# Mutating an antibody Fv against a RING-type E3 ubiquitin transferase

Our target was a RING-type E3 ubiquitin transferase from Pentapetalae, possibly a single domain of it.

Target sequence: MQQGASDADLNILPKYRFQASKDEEKANIAAGTMVPIETSSGYMANDQILSSEDAECCICLCPYEDGTELHALPCNHHFHSTCIVKWLKMNATCPLCKYNILKGNDQV

Starting Fv, numbered sequentially along each chain: VH: EVQLVQSGAEVKKPGESLKISCKGSGYNSAMYWIGWVRQMPGKGLEWMGIIDVVDSESRYSPSFQGQVTISADKSISTAYLQWSSLKASDTAMYYCARYDVERIAFDFWGQGTLVTVSS VL: DIQMTQSPSSLSASVGDRVTITCRASQSVRKRLNWYQQKPGKAPKLLIYAASNLQSGVPSRFSGSGSGTDFTLTISSLQPEDFATYYCQQLLLSPNTFGQGTKVEVK

Backbone model:
């Protein structure tokens, strides 16, 4: 049985809002930017530029759209907030690399 | 044992509605999404869309957005594919498949539902 | 949309032959490329995920390789149960398109 994350564990994850690129030529190179919105962790995240191939959630197989909320995990993988929260409540590991958000600093 | 069991073959006329089903068993349905794939006679595979059976949150391929409805009933671990008005061009085999997020793959497939739409 | 082109569209082979099927993407899909086998009247079956990983229960005569735009599926020694149609699928960008298929027929 997999260990899931609590609401408290999830509330400390960095949140971002996806801003789609408005320049059509730049959209072919960079689909948009992850702009930090709210974080309970207290550290300041910077904007993250996403290429078109990185601007898609592997959980639902759908691209990020302008204004969509995202979470990033400490392993630097990102997902739609709604998708990753549901996943982490059942399994507190990153689906892409298996980083455990409950035991992150204990792992080498 | 993982199983996806689909409803039986359908013979319909244009304009009729249809809802076909895919019941999953042998796994935790909260951990997997269910995708739908169309195979027209003598043709290859086309990805139609995907659903989280627990929350009934669905996402569609652009080609199928507005053409079909994907839905679920979590109490019986079942996903559905539905047409409000069938066309002859909807004649195809329809598969459901379990999406494994960690492998990024459709690892188990239902047996298929043949839908025939003719006047 | 990412176009996935398989080569050849069909081939004839004998039991024991080494069979190689290629799949080319119109843009890089990194390693997010799967291979499926489909026998007549049956559902597809996952063979290879992430370009080169063998799915559980799949015989070791199947192997996959490649990254980026060019991928291959190899059957090292064709068995009678391997006559089927093979599909690649990319899962990097929606829509997650399949190749048109490669039919492997008895010679």
């Amino acid at each position: 049985m997999q260990q899931g994350a609590s609401d408290a564990d999830l509330n400390i994850l960095p949140k971002y809002r996806f801003q789609a690129s408005k320049d059509e030529e730049k959209a072919n190179i960079a689909a948009g930017t992850m702009v930090p919105i709210e974080t309970s962790s207290g550290y300041m995240a910077n904007d993250q530029i996403l290429s078109s191939e990185d601007a898609e959630c592997c959980i639902c197989l759908c691209p990020y759209e302008d204004g969509t909320e995202l979470h990033a995990l400490p392993c630097n993988h990102h997902f739609h907030s709604t998708c990753i929260v549901k996943w982490l409540k059942m399994n507190a590991t990153c689906p892409l690399c298996k980083y455990n958000i409950l035991k992150g600093n204990d792992q080498v | 044992e993982v199983q996806l069991v689909q409803s039986g073959a359908e013979v319909k006329k244009p304009g009729e509605s249809l809802k076909i089903s895919c019941k999953g068993s042998g796994y935790n349905s909260a951990m997997y999404w269910i995708g739908w794939v169309r195979q027209m006679p003598g043709k290859g595979l086309e990805w139609m869309g995907i659903i989280d059976v627990v929350d009934s949150e669905s996402r569609y391929s652009p080609s199928f957005q507005g053409q079909v409805t994907i839905s679920a009933d979590k109490s019986i671990s079942t996903a559905y594919l539905q047409w409000s008005s069938l066309k002859a061009s909807d004649t195809a085999m329809y598969y459901c498949a379990r999406y494994d997020v960690e492998r990024i793959a459709f690892d188990f497939w239902g047996q298929g539902t043949l839908v025939t739409v003719s006047s | 949309d990412i176009q996935m082109t398989q080569s050849p569209s069909s081939l004839s082979a004998s039991v024991g032959d080494r069979v190689t099927i290629t799949c080319r993407a119109s843009q890089s899909v990194r390693k997010r490329l799967n291979w499926y086998q489909q026998k007549p009247g049956k559902a597809p079956k996952l063979l290879i995920y992430a370009a080169s990983n063998l799915q559980s229960g799949v015989p070791s005569r199947f192997s996959g390789s490649g990254s980026g735009t060019d991928f291959t599926l190899t059957i090292s020694s064709l068995q009678p149960e391997d006559f089927a149609t093979y599909y690649c699928q990319q899962l990097l960008l929606s829509p997650n398109t399949f190749g048109q298929g490669t039919k492997v027929e008895v010679k």

Every structure and outcome here was computed, and none was confirmed by experiment.

## Trial 1: VH D52F

We began with VH D52F, which left predicted binding unchanged. In CDR-H2, Asp52 had formed a salt bridge with target Lys86, and phenylalanine rested against that lysine instead. Nonpolar contact apparently compensated for the lost charge pair, but we kept the starting design as the parent.

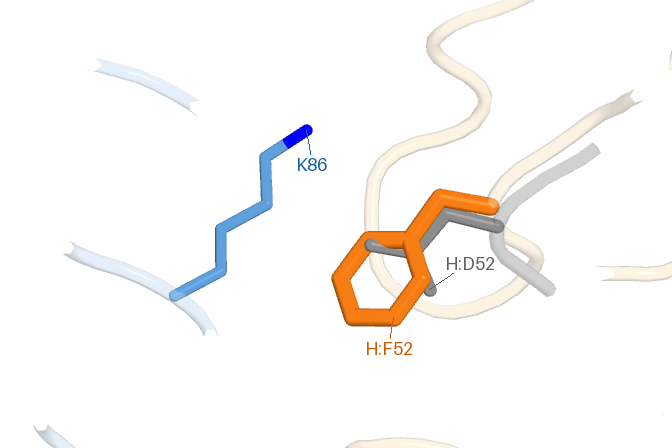
VH D52F beside target Lys86, with the old side chain gray, the new one orange and target residues blue. Here and below, any dashes link polar atoms that lie close in one sampled model; a bond that most other predictions lack is treated as absent in the text.

## Trial 2: VL N96V

VL N96V came out level with the parent in the prediction. Both side chains at this CDR-L3 position only grazed target Leu61. Elsewhere, VH Phe106 lost contact with target Leu61, and VL Leu93 with target Glu53. The parent stayed.

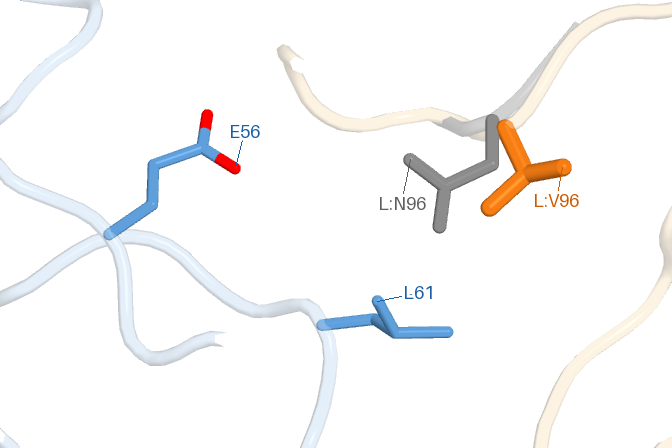
VL N96V with target Glu56 and Leu61.

## Trial 3: VH E57D and VL L93K

Together, VH E57D and VL L93K were computed to be favorable. The shorter acid in CDR-H2 preserved the salt bridge to target Lys86. In CDR-L3, a leucine lying against target Glu53 became a lysine hydrogen-bonded to target Ser52, and VH Ile50 also gained contact with target Cys60.

Lysine plausibly suited this acidic stretch better than leucine, though we could not divide the credit. Both mutations entered the new parent.

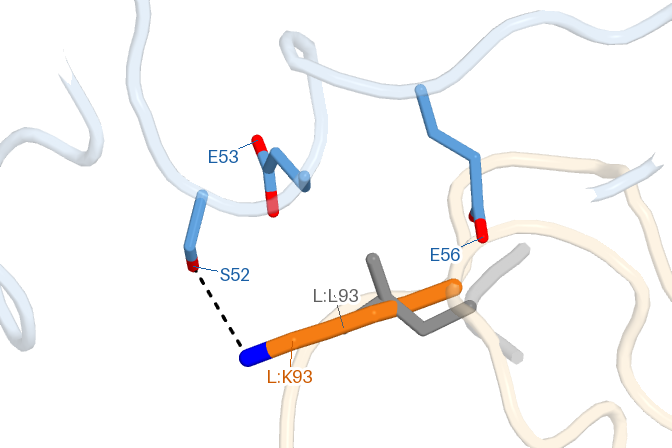
VL L93K with target Ser52, Glu53 and Glu56.

## Trial 4: VH D57N and Y99F

VH D57N with Y99F fell far behind in the prediction. No reliable pose emerged, so we could only consider what had been removed: the charge that paired Asp57 with target Lys86, and the hydroxyl through which Tyr99, in CDR-H3, presumably bonded to the backbone of target Cys58. Either loss could have mattered, and both mutations were dropped.

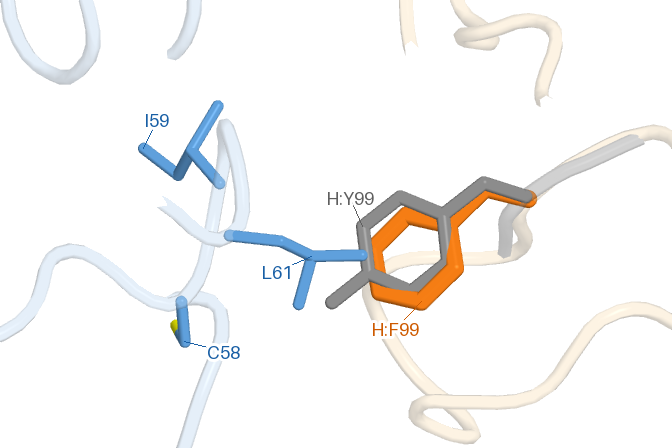
VH Y99F, laid onto the parent's pose, with target Cys58, Ile59 and Leu61.

## Trial 5: VL N96V

On the current parent, VL N96V was neutral by the score. Valine now made fuller contact with target Leu61, while VH Ile50 lost its contact there. One nonpolar contact seemed to replace another, and Asn96 stayed.

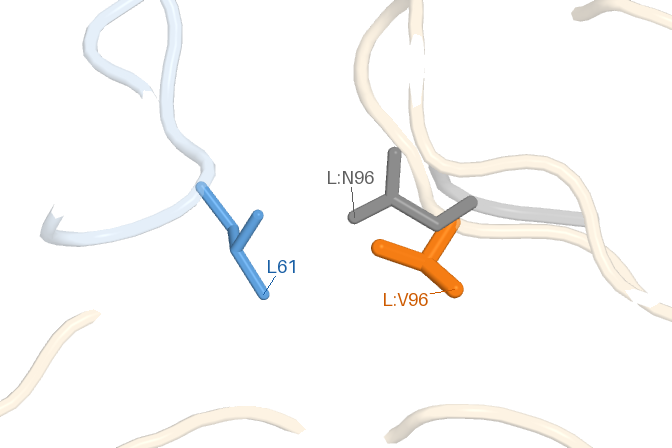
VL N96V with target Leu61.

## Trial 6: VH I50M and VL R32M

Predicted binding was reduced by VH I50M with VL R32M. Methionine in CDR-H2 retained isoleucine's contacts with target Cys60 and Leu61. In CDR-L1, Arg32 had brushed target Cys58 and Leu96, whereas its replacement found no lasting partner. VL Asn96 gained contact with target Leu61. These modest shifts did not clearly explain the decline, and neither mutation was kept.

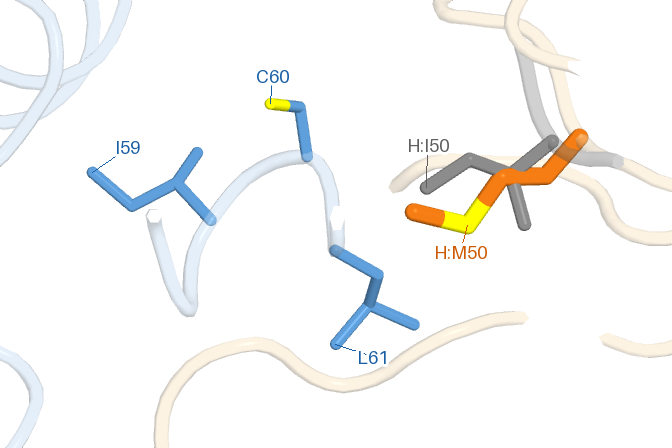
VH I50M with target Ile59, Cys60 and Leu61.

## Trial 7: VH R59I

VH R59I was far inferior by the score. Like arginine, isoleucine at this CDR-H2 position lay against target Cys60 and Cys62. Its neighbors changed, however: VH Trp33 lost target Ile59, and VH Ile50 lost target Cys60 and Leu61. New contacts with target Glu53, Glu56 and Asn91 did not compensate.

The short, branched side chain may have disturbed how the Fv sat on this loop. We retained Arg59.

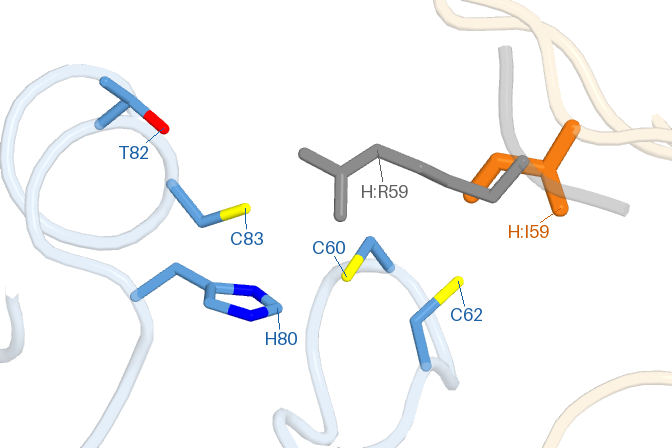
VH R59I with target Cys60, Cys62, His80, Thr82 and Cys83.

## Trial 8: VH Y99F

Taken alone, VH Y99F was computed to be strongly unfavorable. The ring still met target Leu61 and also reached Ile59, but the hydrogen bond to the backbone of target Cys58 vanished.

Since only a hydroxyl had been removed, that bond was probably an anchor that nonpolar contact could not replace. This mutation could by itself have accounted for trial 4. Tyr99 stayed.

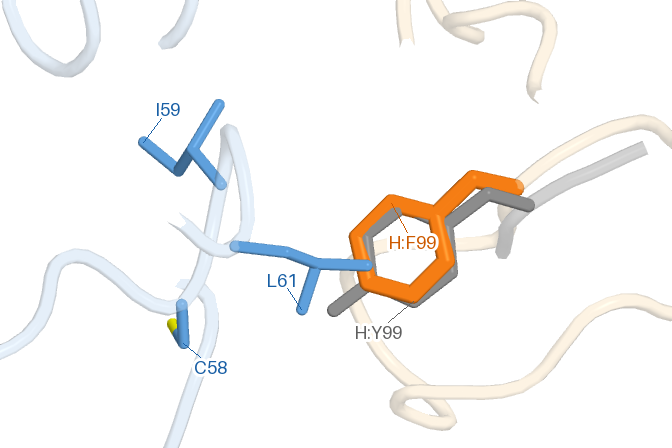
VH Y99F with target Cys58, Ile59 and Leu61.

## Trial 9: VH I50L

With VH I50L, predicted binding was essentially unchanged. Leucine covered target Cys60 and Leu61 just as isoleucine had, suggesting that the exact branching mattered little here. The parent was retained.

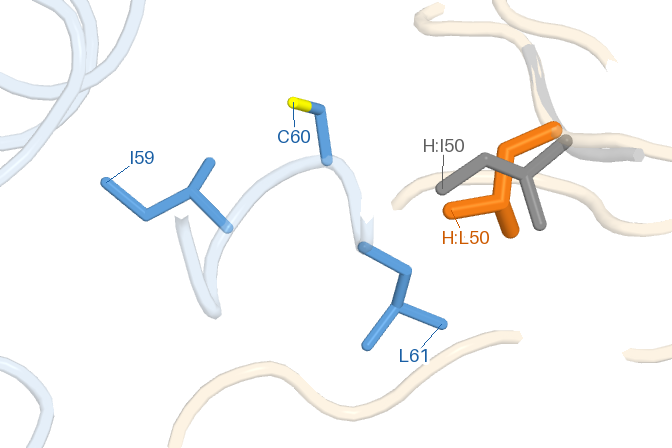
VH I50L with target Ile59, Cys60 and Leu61.

## Trial 10: VH R59S and VL S94Y

The pair VH R59S and VL S94Y came out far behind in the prediction. The model could not settle on a dependable complex. In the parent, Arg59 had lain along target Cys60 and Cys62, while Ser94 in CDR-L3 used its backbone to bond with target Glu56.

Losing arginine was a plausible cause, given trial 7, although the bulky tyrosine could also have interfered. We discarded both.

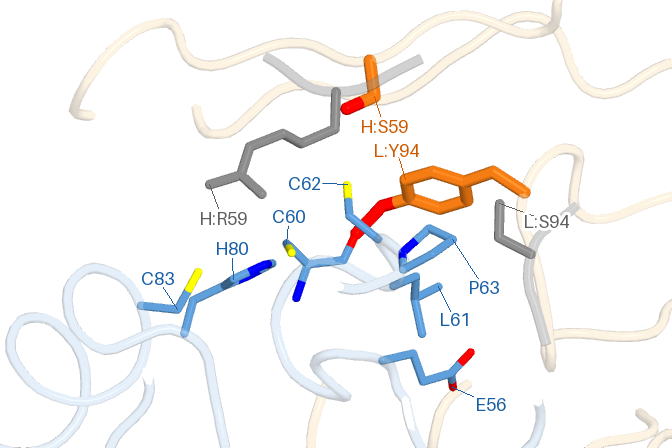
VL S94Y and VH R59S with target Glu56, Cys60, Leu61, Cys62, Pro63, His80 and Cys83.

## Trial 11: VH D52F

Applied to the current parent, VH D52F improved predicted binding. Phenylalanine again exchanged a salt bridge for nonpolar contact with target Lys86. This time VH Asp57 also nestled against that lysine, and VH Arg59 gained a hydrogen bond to target Thr82. Packing loosened between VH Ile50 and target Leu61, and between VH Glu102 and target Lys98.

Why the difference from trial 1? The parent now carried VH E57D and VL L93K, and perhaps the shorter acid next door let ring and lysine fit together better. Phe52 was carried forward.

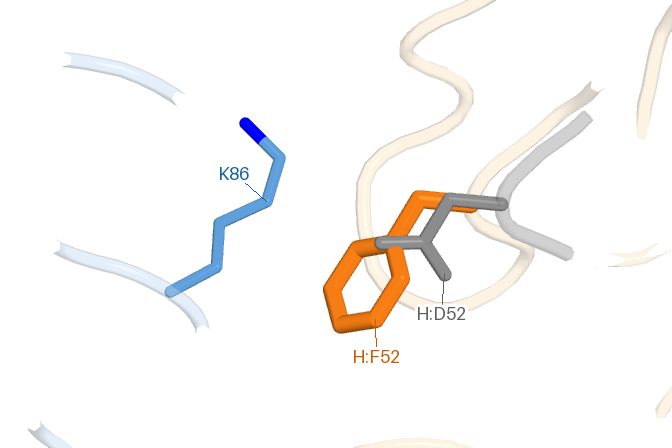
VH D52F with target Lys86.

## Trial 12: VH V54F and I104L

VH V54F with I104L was computed to be neutral. Neither residue at CDR-H2 position 54 engaged the target consistently. In CDR-H3, leucine turned glancing contacts with target Cys58 and Leu96 into closer ones. That brought no net gain in this pairing, so the parent stood.

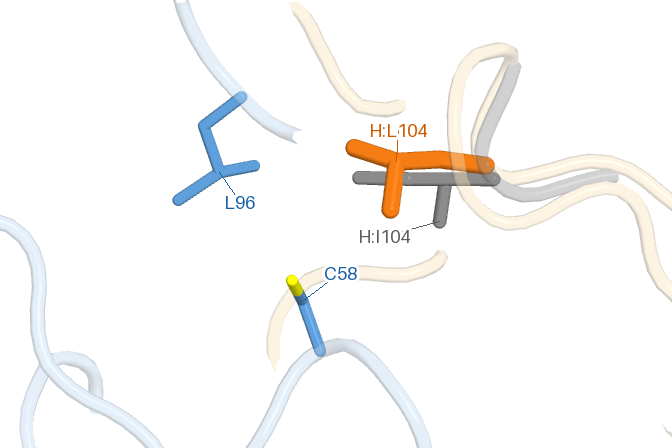
VH I104L with target Cys58 and Leu96.

## Trial 13: VL R32L and S94N

VL R32L with S94N was inferior by the score. Leu32 gave up arginine's light contact with target Cys58 and Leu96. Asn94 kept the backbone bond to target Glu56 and added contact with Pro63. Meanwhile, VH Ile50 regained target Leu61, but VH Arg59 lost its bond to target Thr82.

As in trial 6, replacing VL Arg32 accompanied a decline, which hinted at a role for it without isolating one. Neither mutation was adopted.

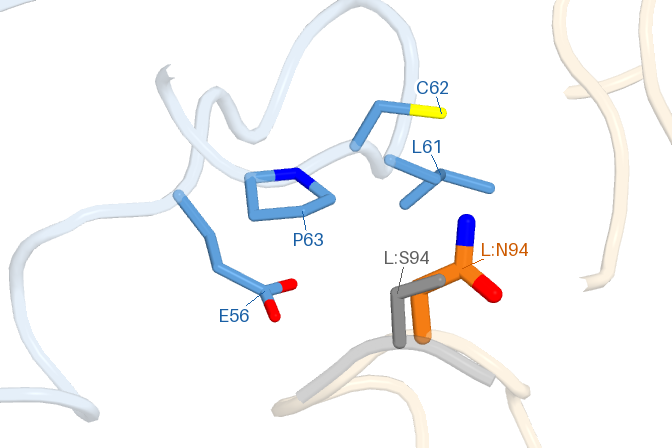
VL S94N with target Glu56, Leu61, Cys62 and Pro63.

## Trial 14: VH D57L and E102R

Predicted binding was greatly reduced by VH D57L with E102R. Leu57 abandoned target Lys86, salt bridge included. In CDR-H3, Arg102 stayed against target Trp87 and formed hydrogen bonds to target Thr93 and the Cys94 backbone, but it now lay against target Lys98, with which glutamate had formed a salt bridge.

Removing acids opposite lysines, and adding a like charge, probably outweighed the new bonds. We could not separate the mutations, and kept neither.

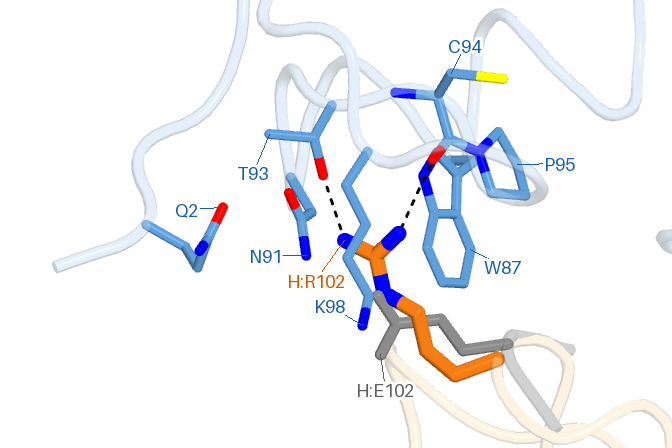
VH E102R with target Gln2, Trp87, Asn91, Thr93, Cys94, Pro95 and Lys98.

## Trial 15: VH I104L and VL L91Y

VH I104L with VL L91Y came out ahead in the prediction. Leu104 settled against target Cys58, Pro95 and Leu96, while Tyr91 in CDR-L3 touched target Leu61 more lightly than leucine had. VL Arg32 closed on target Leu96, and VL Ser94 reached target Pro63. VH Glu102 traded its salt bridge with target Lys98 for a backbone hydrogen bond.

Because I104L had brought no gain alongside V54F, we could not credit it alone; tyrosine may have helped reposition the loops. Both were kept.

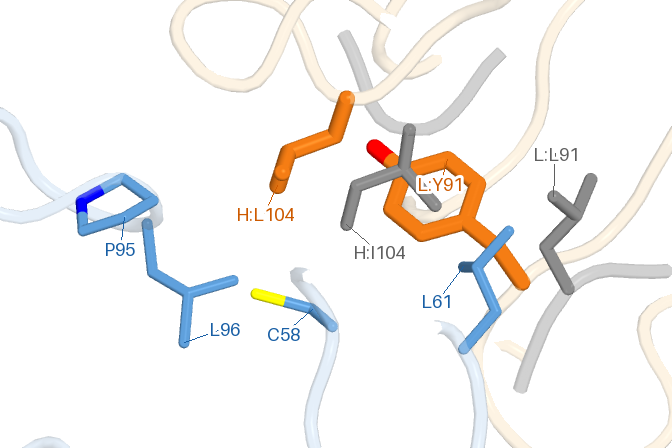
VH I104L and VL L91Y with target Cys58, Leu61, Pro95 and Leu96.

## What the predictions favored

The best design carried VH D52F, E57D and I104L with VL L91Y and L93K. It was far superior to the start by the score, with a confidently modelled interface.

Final sequence: VH: EVQLVQSGAEVKKPGESLKISCKGSGYNSAMYWIGWVRQMPGKGLEWMGIIFVVDSDSRYSPSFQGQVTISADKSISTAYLQWSSLKASDTAMYYCARYDVERLAFDFWGQGTLVTVSS VL: DIQMTQSPSSLSASVGDRVTITCRASQSVRKRLNWYQQKPGKAPKLLIYAASNLQSGVPSRFSGSGSGTDFTLTISSLQPEDFATYYCQQYLKSPNTFGQGTKVEVK

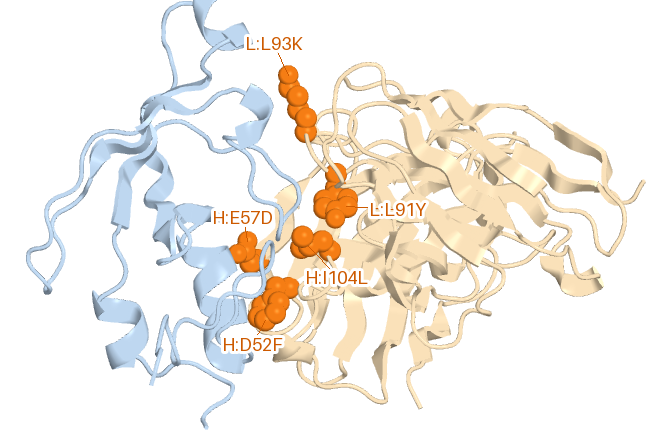
The final complex, with the target pale blue, the Fv pale orange and side chains differing from the start as orange spheres.

So what did this target want? At its loop from Cys58 to Cys62, the predictions favored tyrosine at VH 99 for the backbone hydrogen bond and a long arginine at VH 59, supported by VH Trp33 and an aliphatic residue at VH 50. Around target Lys86, they favored an aromatic ring at VH 52 accompanied by the acids VH Asp55 and Asp57.

The best design also covered target Trp87, Met90, Pro95 and Leu96 with nonpolar side chains, including VH Met31, Val101 and Leu104. It met the acidic stretch just after target Ser52 with basic ones, VL Arg30 and Lys93.

The clearest things to avoid were removing the VH Tyr99 hydroxyl and shortening VH Arg59. Paired mutations argued more tentatively against replacing VL Arg32, neutralizing VH Asp57 or reversing the charge of VH Glu102. Extra contacts alone did not ensure better predicted binding when those polar residues were lost.